The target is bacterial aspartate 1-decarboxylase: MQKQMLGGKIHRVTVTEACIDYPGSITIDKKLMDAADILPHEKVLIANLNNGSRIESYAIPGPAGSGVICLNGGAAKHGKAGDIIIILTFVVLTAAEAKRHKPKVVYVDAENRVVRRGK

The starting design is a 93-residue minibinder: GDAERRARKRAIRRLYRAQIRRLKRRHRHLRRDSRRWKRELRRAIRKAGGGGEAEALKQQLRWLRQFMKQSNRSHKQAVRDARREMREALRAQ

The two are predicted to dock like this:
């Protein structure tokens, strides 16, 4: 029996750009992706705390350390610069794996930099 | 009076000019980080030599180039929008 479990979570990041003319995706600072164990092209769920929208997209790495969070293409219709979002990934694990699994949760400051002791 | 209206106009200019300075600083920082990361990607591509790892890194470089092209355009529009909003706010005084 397999379970879908939270893999990674980037909590309450600020959207820095929205680019309608770019193919649908979300560009994420590579340091944030690494901290949350999110790979290029990995499927992500995006929850927008400002407008309540929830969409699926895929992650593309942006300049490491830049704090960039860019909603591209269709995703740009579901948010704008300044919005606060949560980025989630899910993994499929056996029940045994799930019992010892710990998700990678990343908290950030106002510049989208990783805060190690955040909630 | 005229003194109060002039003071409100100065406050509006100060607000929007600060916003424009923040937009420009953020974009300069993003461009600097992008140039650094491009160099790192090119070095990693040379070290990988070929094969799947090198191709994945080349794809990241293509994404970076395309992203910065769009980001530069979006930045210019954001500055234009801020200036337009300032003019409208000043006109309303």
């Amino acid at each position: 029996m397999q379970k879908q479990m939270l893999g990674g979570k980037i909590h309450r990041v600020t959207v820095t750009e929205a680019c309608i003319d770019y193919p649908g995706s979300i560009t994420i600072d590579k340091k944030l992706m690494d901290a949350a164990d999110i790979l290029p092209h990995e499927k992500v769920l995006i929850a927008n705390l400002n407008n309540g929208s929830r969409i699926e997209s895929y992650a593309i790495p942006g300049p490491a350390g830049s704090g960039v969070i860019c909603l591209n293409g269709g995703a740009a219709k579901h948010g704008k610069a300044g919005d606060i979002i949560i980025i989630l990934t899910f993994v499929v694990l056996t029940a045994a794996e799930a019992k010892r699994h710990k998700p990678k949760v990343v908290y950030v400051d106002a510049e989208n930099r990783v805060v190690r002791r955040g909630k | 009076g005229d003194a109060e209206r002039r003071a409100r106009k100065r406050a509006i200019r100060r607000l929007y000019r600060a916003q424009i300075r923040r937009l420009k600083r953020r974009h300069r920082h993003l461009r600097r980080d992008s140039r650094r990361w491009k160099r790192e990607l090119r070095r990693a591509i040379r070290k990988a030599g070929g094969g799947g790892e090198a191709e994945a890194l080349k794809q990241q470089l293509r994404w970076l180039r395309q992203f910065m092209k769009q980001s530069n355009r979006s930045h210019k529009q954001a500055v234009r929008d801020a200036r337009r909003e300032m003019r409208e706010a000043l006109r309303a005084q």

The site spans strands and loops of the target. Binder helix 1 lies along target residues Pro61 to Ser66, while helix 2 reaches target Glu17, Tyr22, Thr27 and Cys70. All structures, and all verdicts on whether a mutation strengthens or weakens binding, come from computation rather than measurement. Mutations always refer to the binder, and each trial modifies the best design so far, called the template.

## Trial 1

Q: What does Q60L do in helix 2?

A: It is predicted to impair binding and is dropped. Binder Gln60 rests against target Pro61, but with leucine no reliable complex emerges. A polar side chain may suit this spot better.

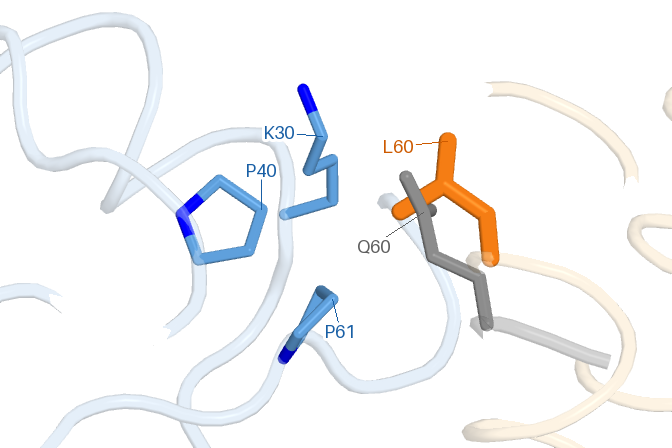
Q60L near target Lys30, Pro40 and Pro61, with the old side chain gray, the new one orange and target residues blue. Dashes in these pictures mark polar contacts in a single prediction; a bond that most other predictions lack is treated as absent in the text.

## Trial 2

Q: How does H29R in helix 1 fare with L64I and Q70H in helix 2?

A: The set is predicted to improve binding and becomes the template. Binder His29 has no steady partner, whereas the longer, charged arginine hydrogen-bonds to the backbone of target Ser66 and forms a salt bridge with target Glu111, despite target Arg113 nearby. Binder residue 64 leaves target Pro63, and His70 stays against target Tyr22. The arginine is a plausible contributor, but its effect is not isolated.

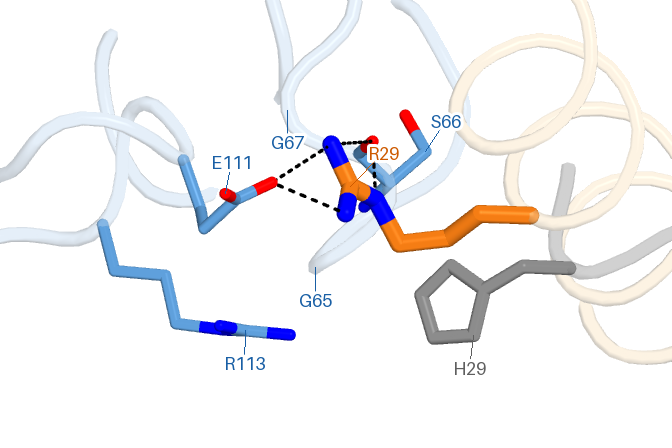
H29R beside target Ser66, Glu111 and Arg113.

## Trial 3

Q: What if helix 1 takes L23I, L30K and S34D?

A: This is predicted to be very damaging, so the template stays. Binder Leu23 only grazes the target, but Leu30 and Ser34 meet target Pro63, and Leu30 also covers target Val68. Charges beside this nonpolar patch may explain why the variant finds no convincing placement.

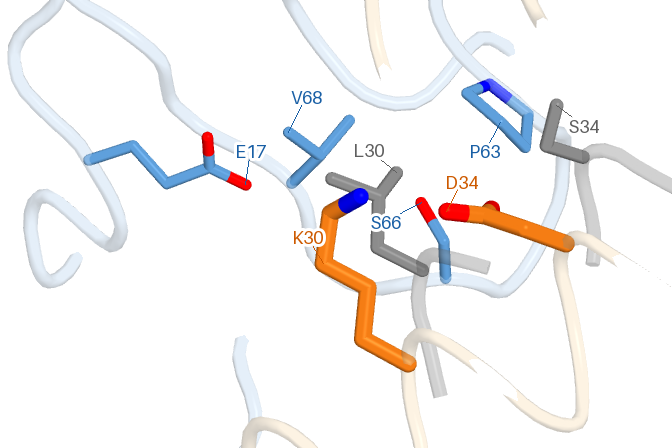
L30K and S34D near target Pro63 and Val68.

## Trial 4

Q: What follows from R26V in helix 1?

A: It is predicted to impair binding and is not kept. Binder Arg26 touches target Thr16 and hydrogen-bonds to the backbone of target Ala110. Valine loses that bond while adding contact with target Gly67 and Glu111, perhaps too polar a setting for it.

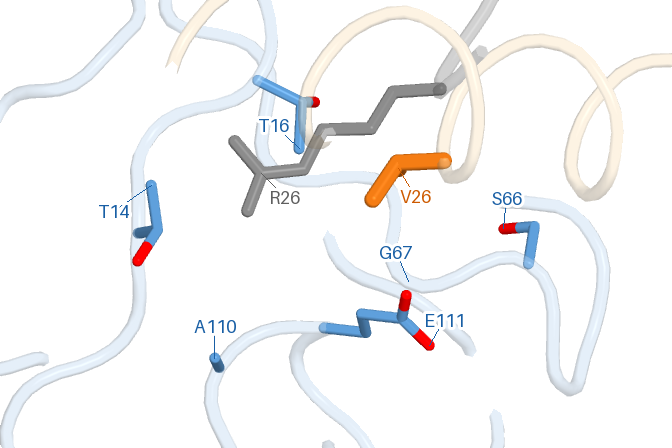
R26V among target Thr16, Gly67, Ala110 and Glu111.

## Trial 5

Q: How does helix 2 respond to F67A?

A: The mutation is predicted to impair binding severely and is discarded. Binder Phe67 nestles among target Tyr22, Thr27 and Cys70. Alanine's methyl group probably cannot fill that space, and the docking becomes uncertain.

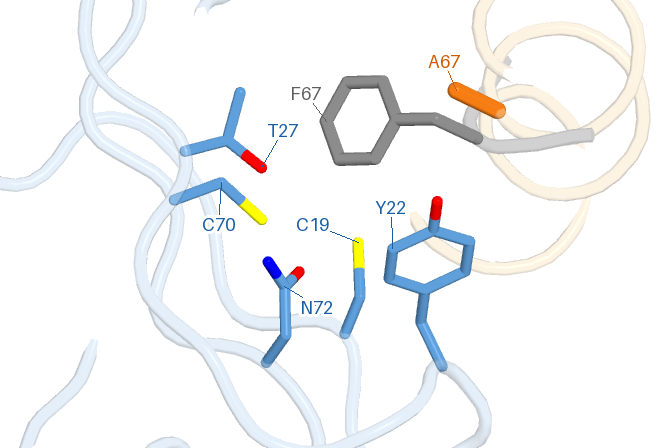
F67A overlaid on the template's pose, with target Tyr22, Thr27 and Cys70.

## Trial 6

Q: What do R26N, R29H and S34L do together in helix 1?

A: They are predicted to be highly damaging, leaving the template unchanged. In the template, binder Arg26 bonds to target Ala110, binder Arg29 engages target Ser66 and Glu111, and binder Ser34 touches target Pro63. Histidine may lack the reach and charge for position 29, but without a trustworthy complex the cause remains open.

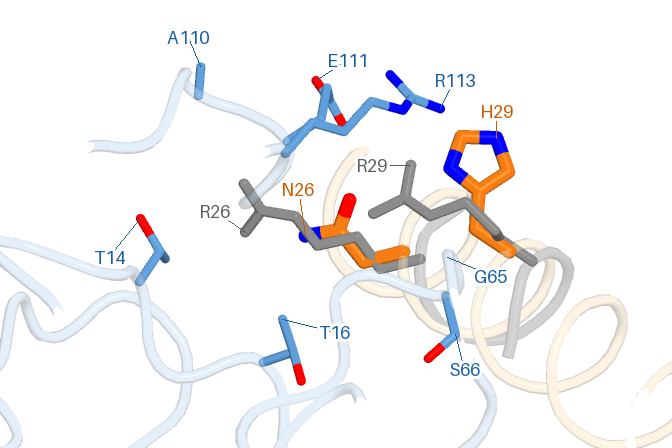
R29H and R26N overlaid on the template's pose, near target Thr16, Ser66, Ala110 and Glu111.

## Trial 7

Q: What about H27Y and R36I in helix 1, plus W63I in helix 2?

A: The trio is predicted to impair binding greatly and is set aside. Binder His27 hydrogen-bonds to target Glu17, binder Arg36 bonds to the backbone of target Ala64, and binder Trp63 lies on target Ile60 and Pro61. The variant cannot be placed reliably, possibly because those polar links are disrupted.

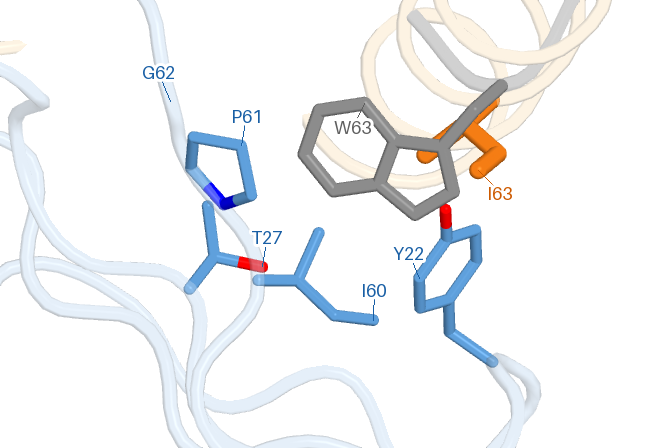
W63I near target Ile60 and Pro61.

## Trial 8

Q: How does S34I in helix 1 combine with I64Y and H70K in helix 2?

A: The combination is predicted to be very damaging, and the template holds. Binder Ser34 meets target Pro63, binder His70 meets target Tyr22, and binder Ile64 has no lasting contact. Added bulk at 34 and 64 might crowd the interface, though there is no dependable structure to confirm this.

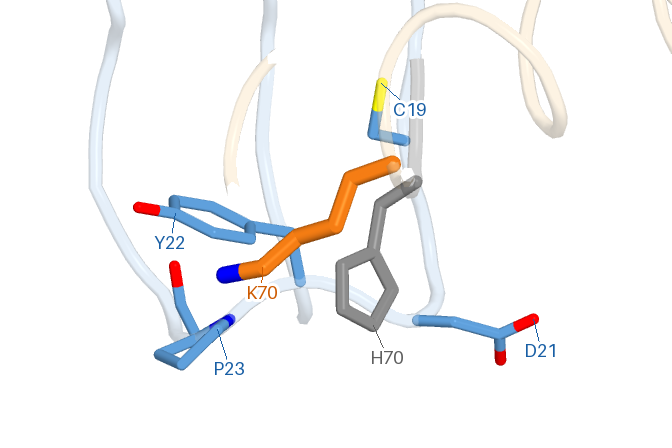
H70K overlaid on the template's pose, beside target Asp21 and Tyr22.

## Trial 9

Q: What does R26N do alone?

A: It is predicted to be advantageous and joins the template. Asparagine keeps the contact with target Thr16 and, like valine, loses the bond to target Ala110, so its small polar amide may be what suits the site. Elsewhere, binder Ile64 now touches target Pro63, and binder Arg73 forms a salt bridge with target Asp21.

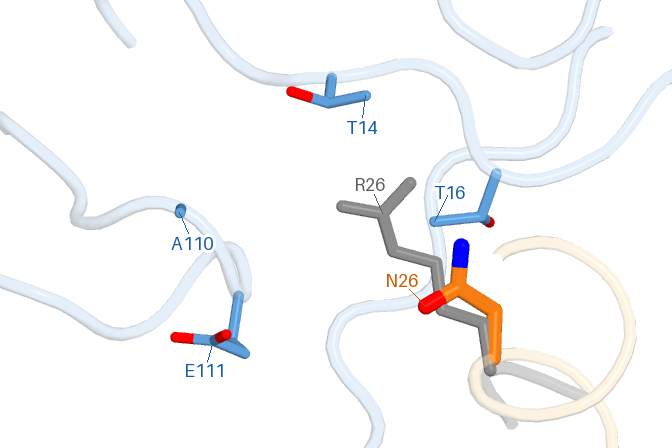
R26N beside target Thr16 and Ala110.

## Trial 10

Q: What happens with L30H in helix 1, and S71V and S74M in helix 2?

A: They are predicted to impair binding sharply and are left behind. Binder Leu30 covers target Pro63 and Val68, binder Ser71 hydrogen-bonds to target Glu17, and binder Ser74 touches target Cys19. Histidine is more polar, valine lacks the hydroxyl and methionine needs more room, so any could underlie the variant's uncertain placement.

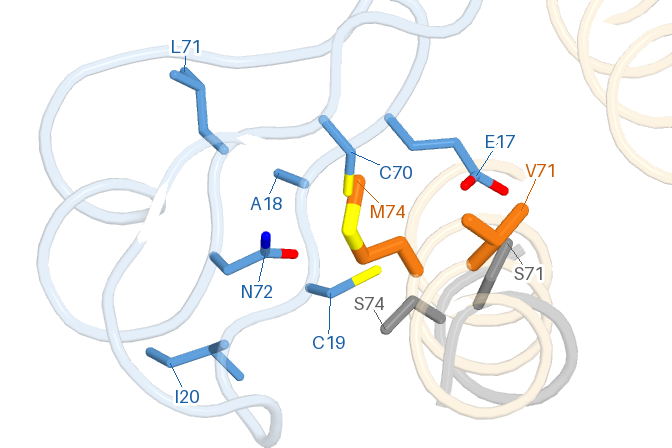
S74M and S71V overlaid on the template's pose, near target Glu17 and Cys19.

## Trial 11

Q: How do R22M, L30F and D33T fare in helix 1?

A: They are predicted to be damaging and are not adopted. Binder Met22 settles against target Ala81 and Gly82, which arginine only brushes, and binder Phe30 retains target Pro63 and Val68. Binder Thr33 still touches target Ser66 but loses aspartate's hydrogen bond. These contacts do not clearly explain the decline.

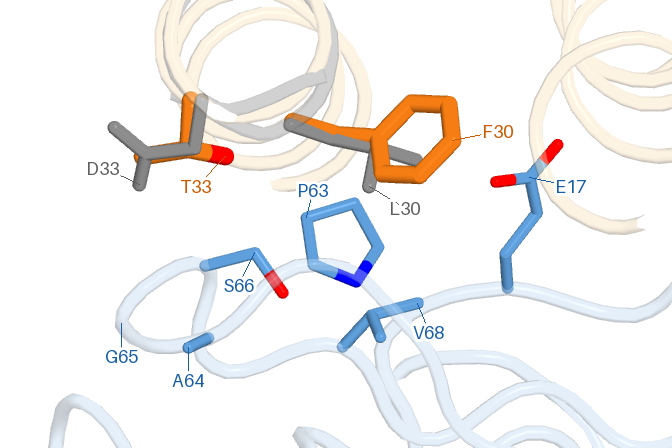
L30F and D33T near target Pro63, Ser66 and Val68.

## Trial 12

Q: What comes of D33S in helix 1, with F67L and H70R in helix 2?

A: The set is predicted to impair binding, so the template remains. Binder Leu67 keeps target Thr27 but loses target Tyr22, Val68 and Cys70, suggesting an underfilled space. Binder Arg70 trades target Asp21 for Cys19. The hydrogen bonds from binder position 33 to target Ser66 and from binder His27 to target Glu17 also disappear.

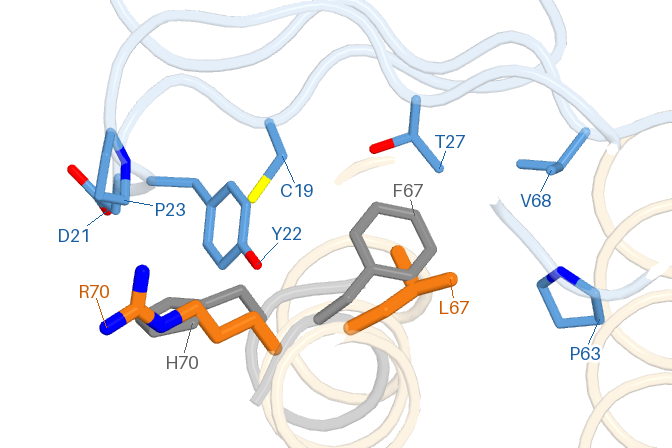
F67L and H70R among target Cys19, Tyr22, Thr27 and Val68.

## Trial 13

Q: What comes of D33A in helix 1, with W63D and H70Q in helix 2?

A: The set is predicted to improve binding greatly and becomes the template. Binder Ala33 touches target Ser66 without the hydrogen bond, binder Asp63 leaves target Ile60 and only skims target Tyr22, and binder Gln70 keeps target Asp21 and Tyr22. Binder Arg73 loses its salt bridge, and binder Trp37 parts from target Lys30. These losses do not account for the gain.

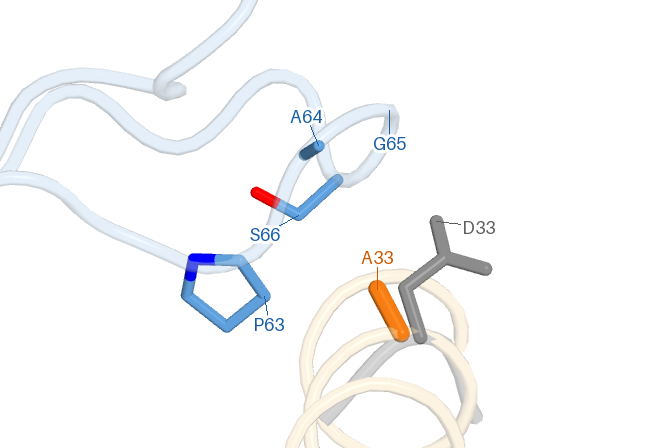
D33A beside target Pro63 through Ser66.

## Trial 14

Q: What does L30F do alone?

A: It is predicted to be damaging, and leucine stays. Both side chains cover target Pro63 and Val68, but with phenylalanine, binder His27 loses its hydrogen bond to target Glu17. The ring may displace this neighbor one helical turn away.

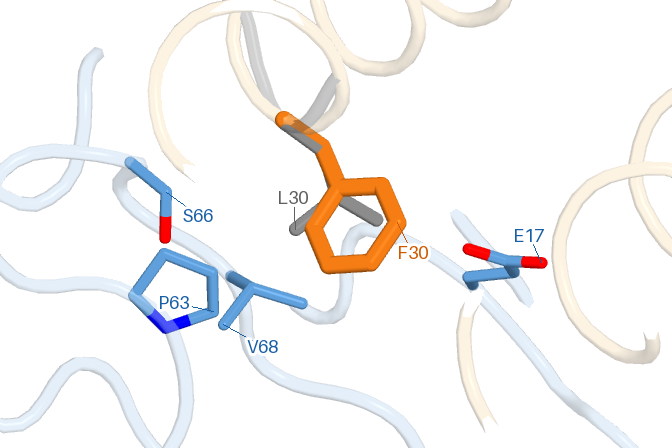
L30F near target Glu17, Pro63 and Val68.

## Trial 15

Q: What if helix 1 takes H27L, L30A and W37M?

A: This is predicted to impair binding heavily and is not carried forward. Binder Leu27 cannot bond to target Glu17, binder Ala30 hardly reaches target Pro63 and Val68, and binder Met37 leaves target Pro61 to Pro63 for target Lys30. Helix 2 contacts also shift, with binder Ser74 now bonding to target Glu17, apparently without compensating.

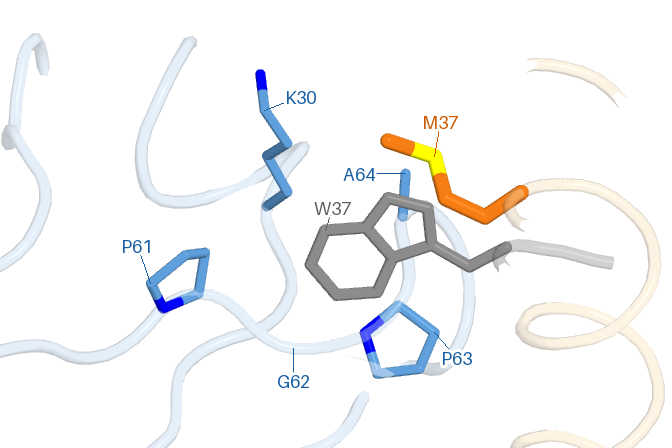
W37M near target Lys30, Pro61, Gly62 and Pro63.

## Trial 16

Q: What does A33D, restoring the original aspartate, do?

A: It is predicted to impair binding, so alanine stays. Aspartate regains its hydrogen bond to the backbone of target Ser66, but stripping water from its charge may cost more than the bond returns. This reversal suggests that alanine contributes to the gain in trial 13.

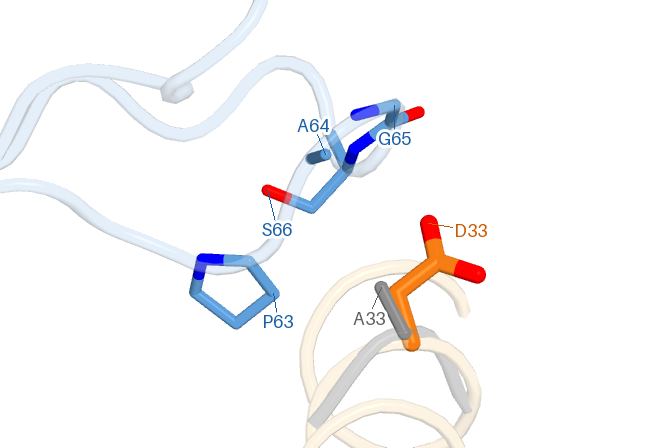
A33D beside target Pro63 through Ser66.

## What this target wants

The best design comes from trial 13: GDAERRARKRAIRRLYRAQIRRLKRNHRRLRRASRRWKRELRRAIRKAGGGGEAEALKQQLRDIRQFMKQSNRSHKQAVRDARREMREALRAQ

It carries R26N, H29R, D33A, W63D and L64I, and is predicted to bind far better than the start.

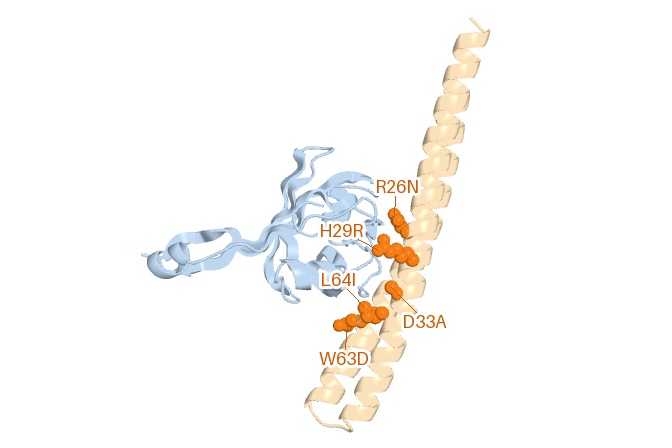
The final complex, with the target pale blue, the binder pale orange and side chains that differ from the start as orange spheres.

On helix 1, the predictions favor a small polar Asn26 against target Thr16, a hydrogen-bonding His27 at target Glu17, and a long Arg29, here bonding to the backbones of target Gly65, Ser66 and Glu111. They also favor an aliphatic Leu30 over target Pro63 and Val68, a small uncharged Ala33 by target Ser66, and a broad Trp37 across target Pro61 to Pro63.

On helix 2, they favor an aromatic Phe67 among target Tyr22, Thr27 and Cys70, with polar Gln70 by target Tyr22, and small Ser71 and Ser74 at target Glu17 and Cys19. Evidence is firmest for binder positions tested alone, where the predictions advise against valine at 26, phenylalanine at 30, aspartate at 33, leucine at 60 and alanine at 67.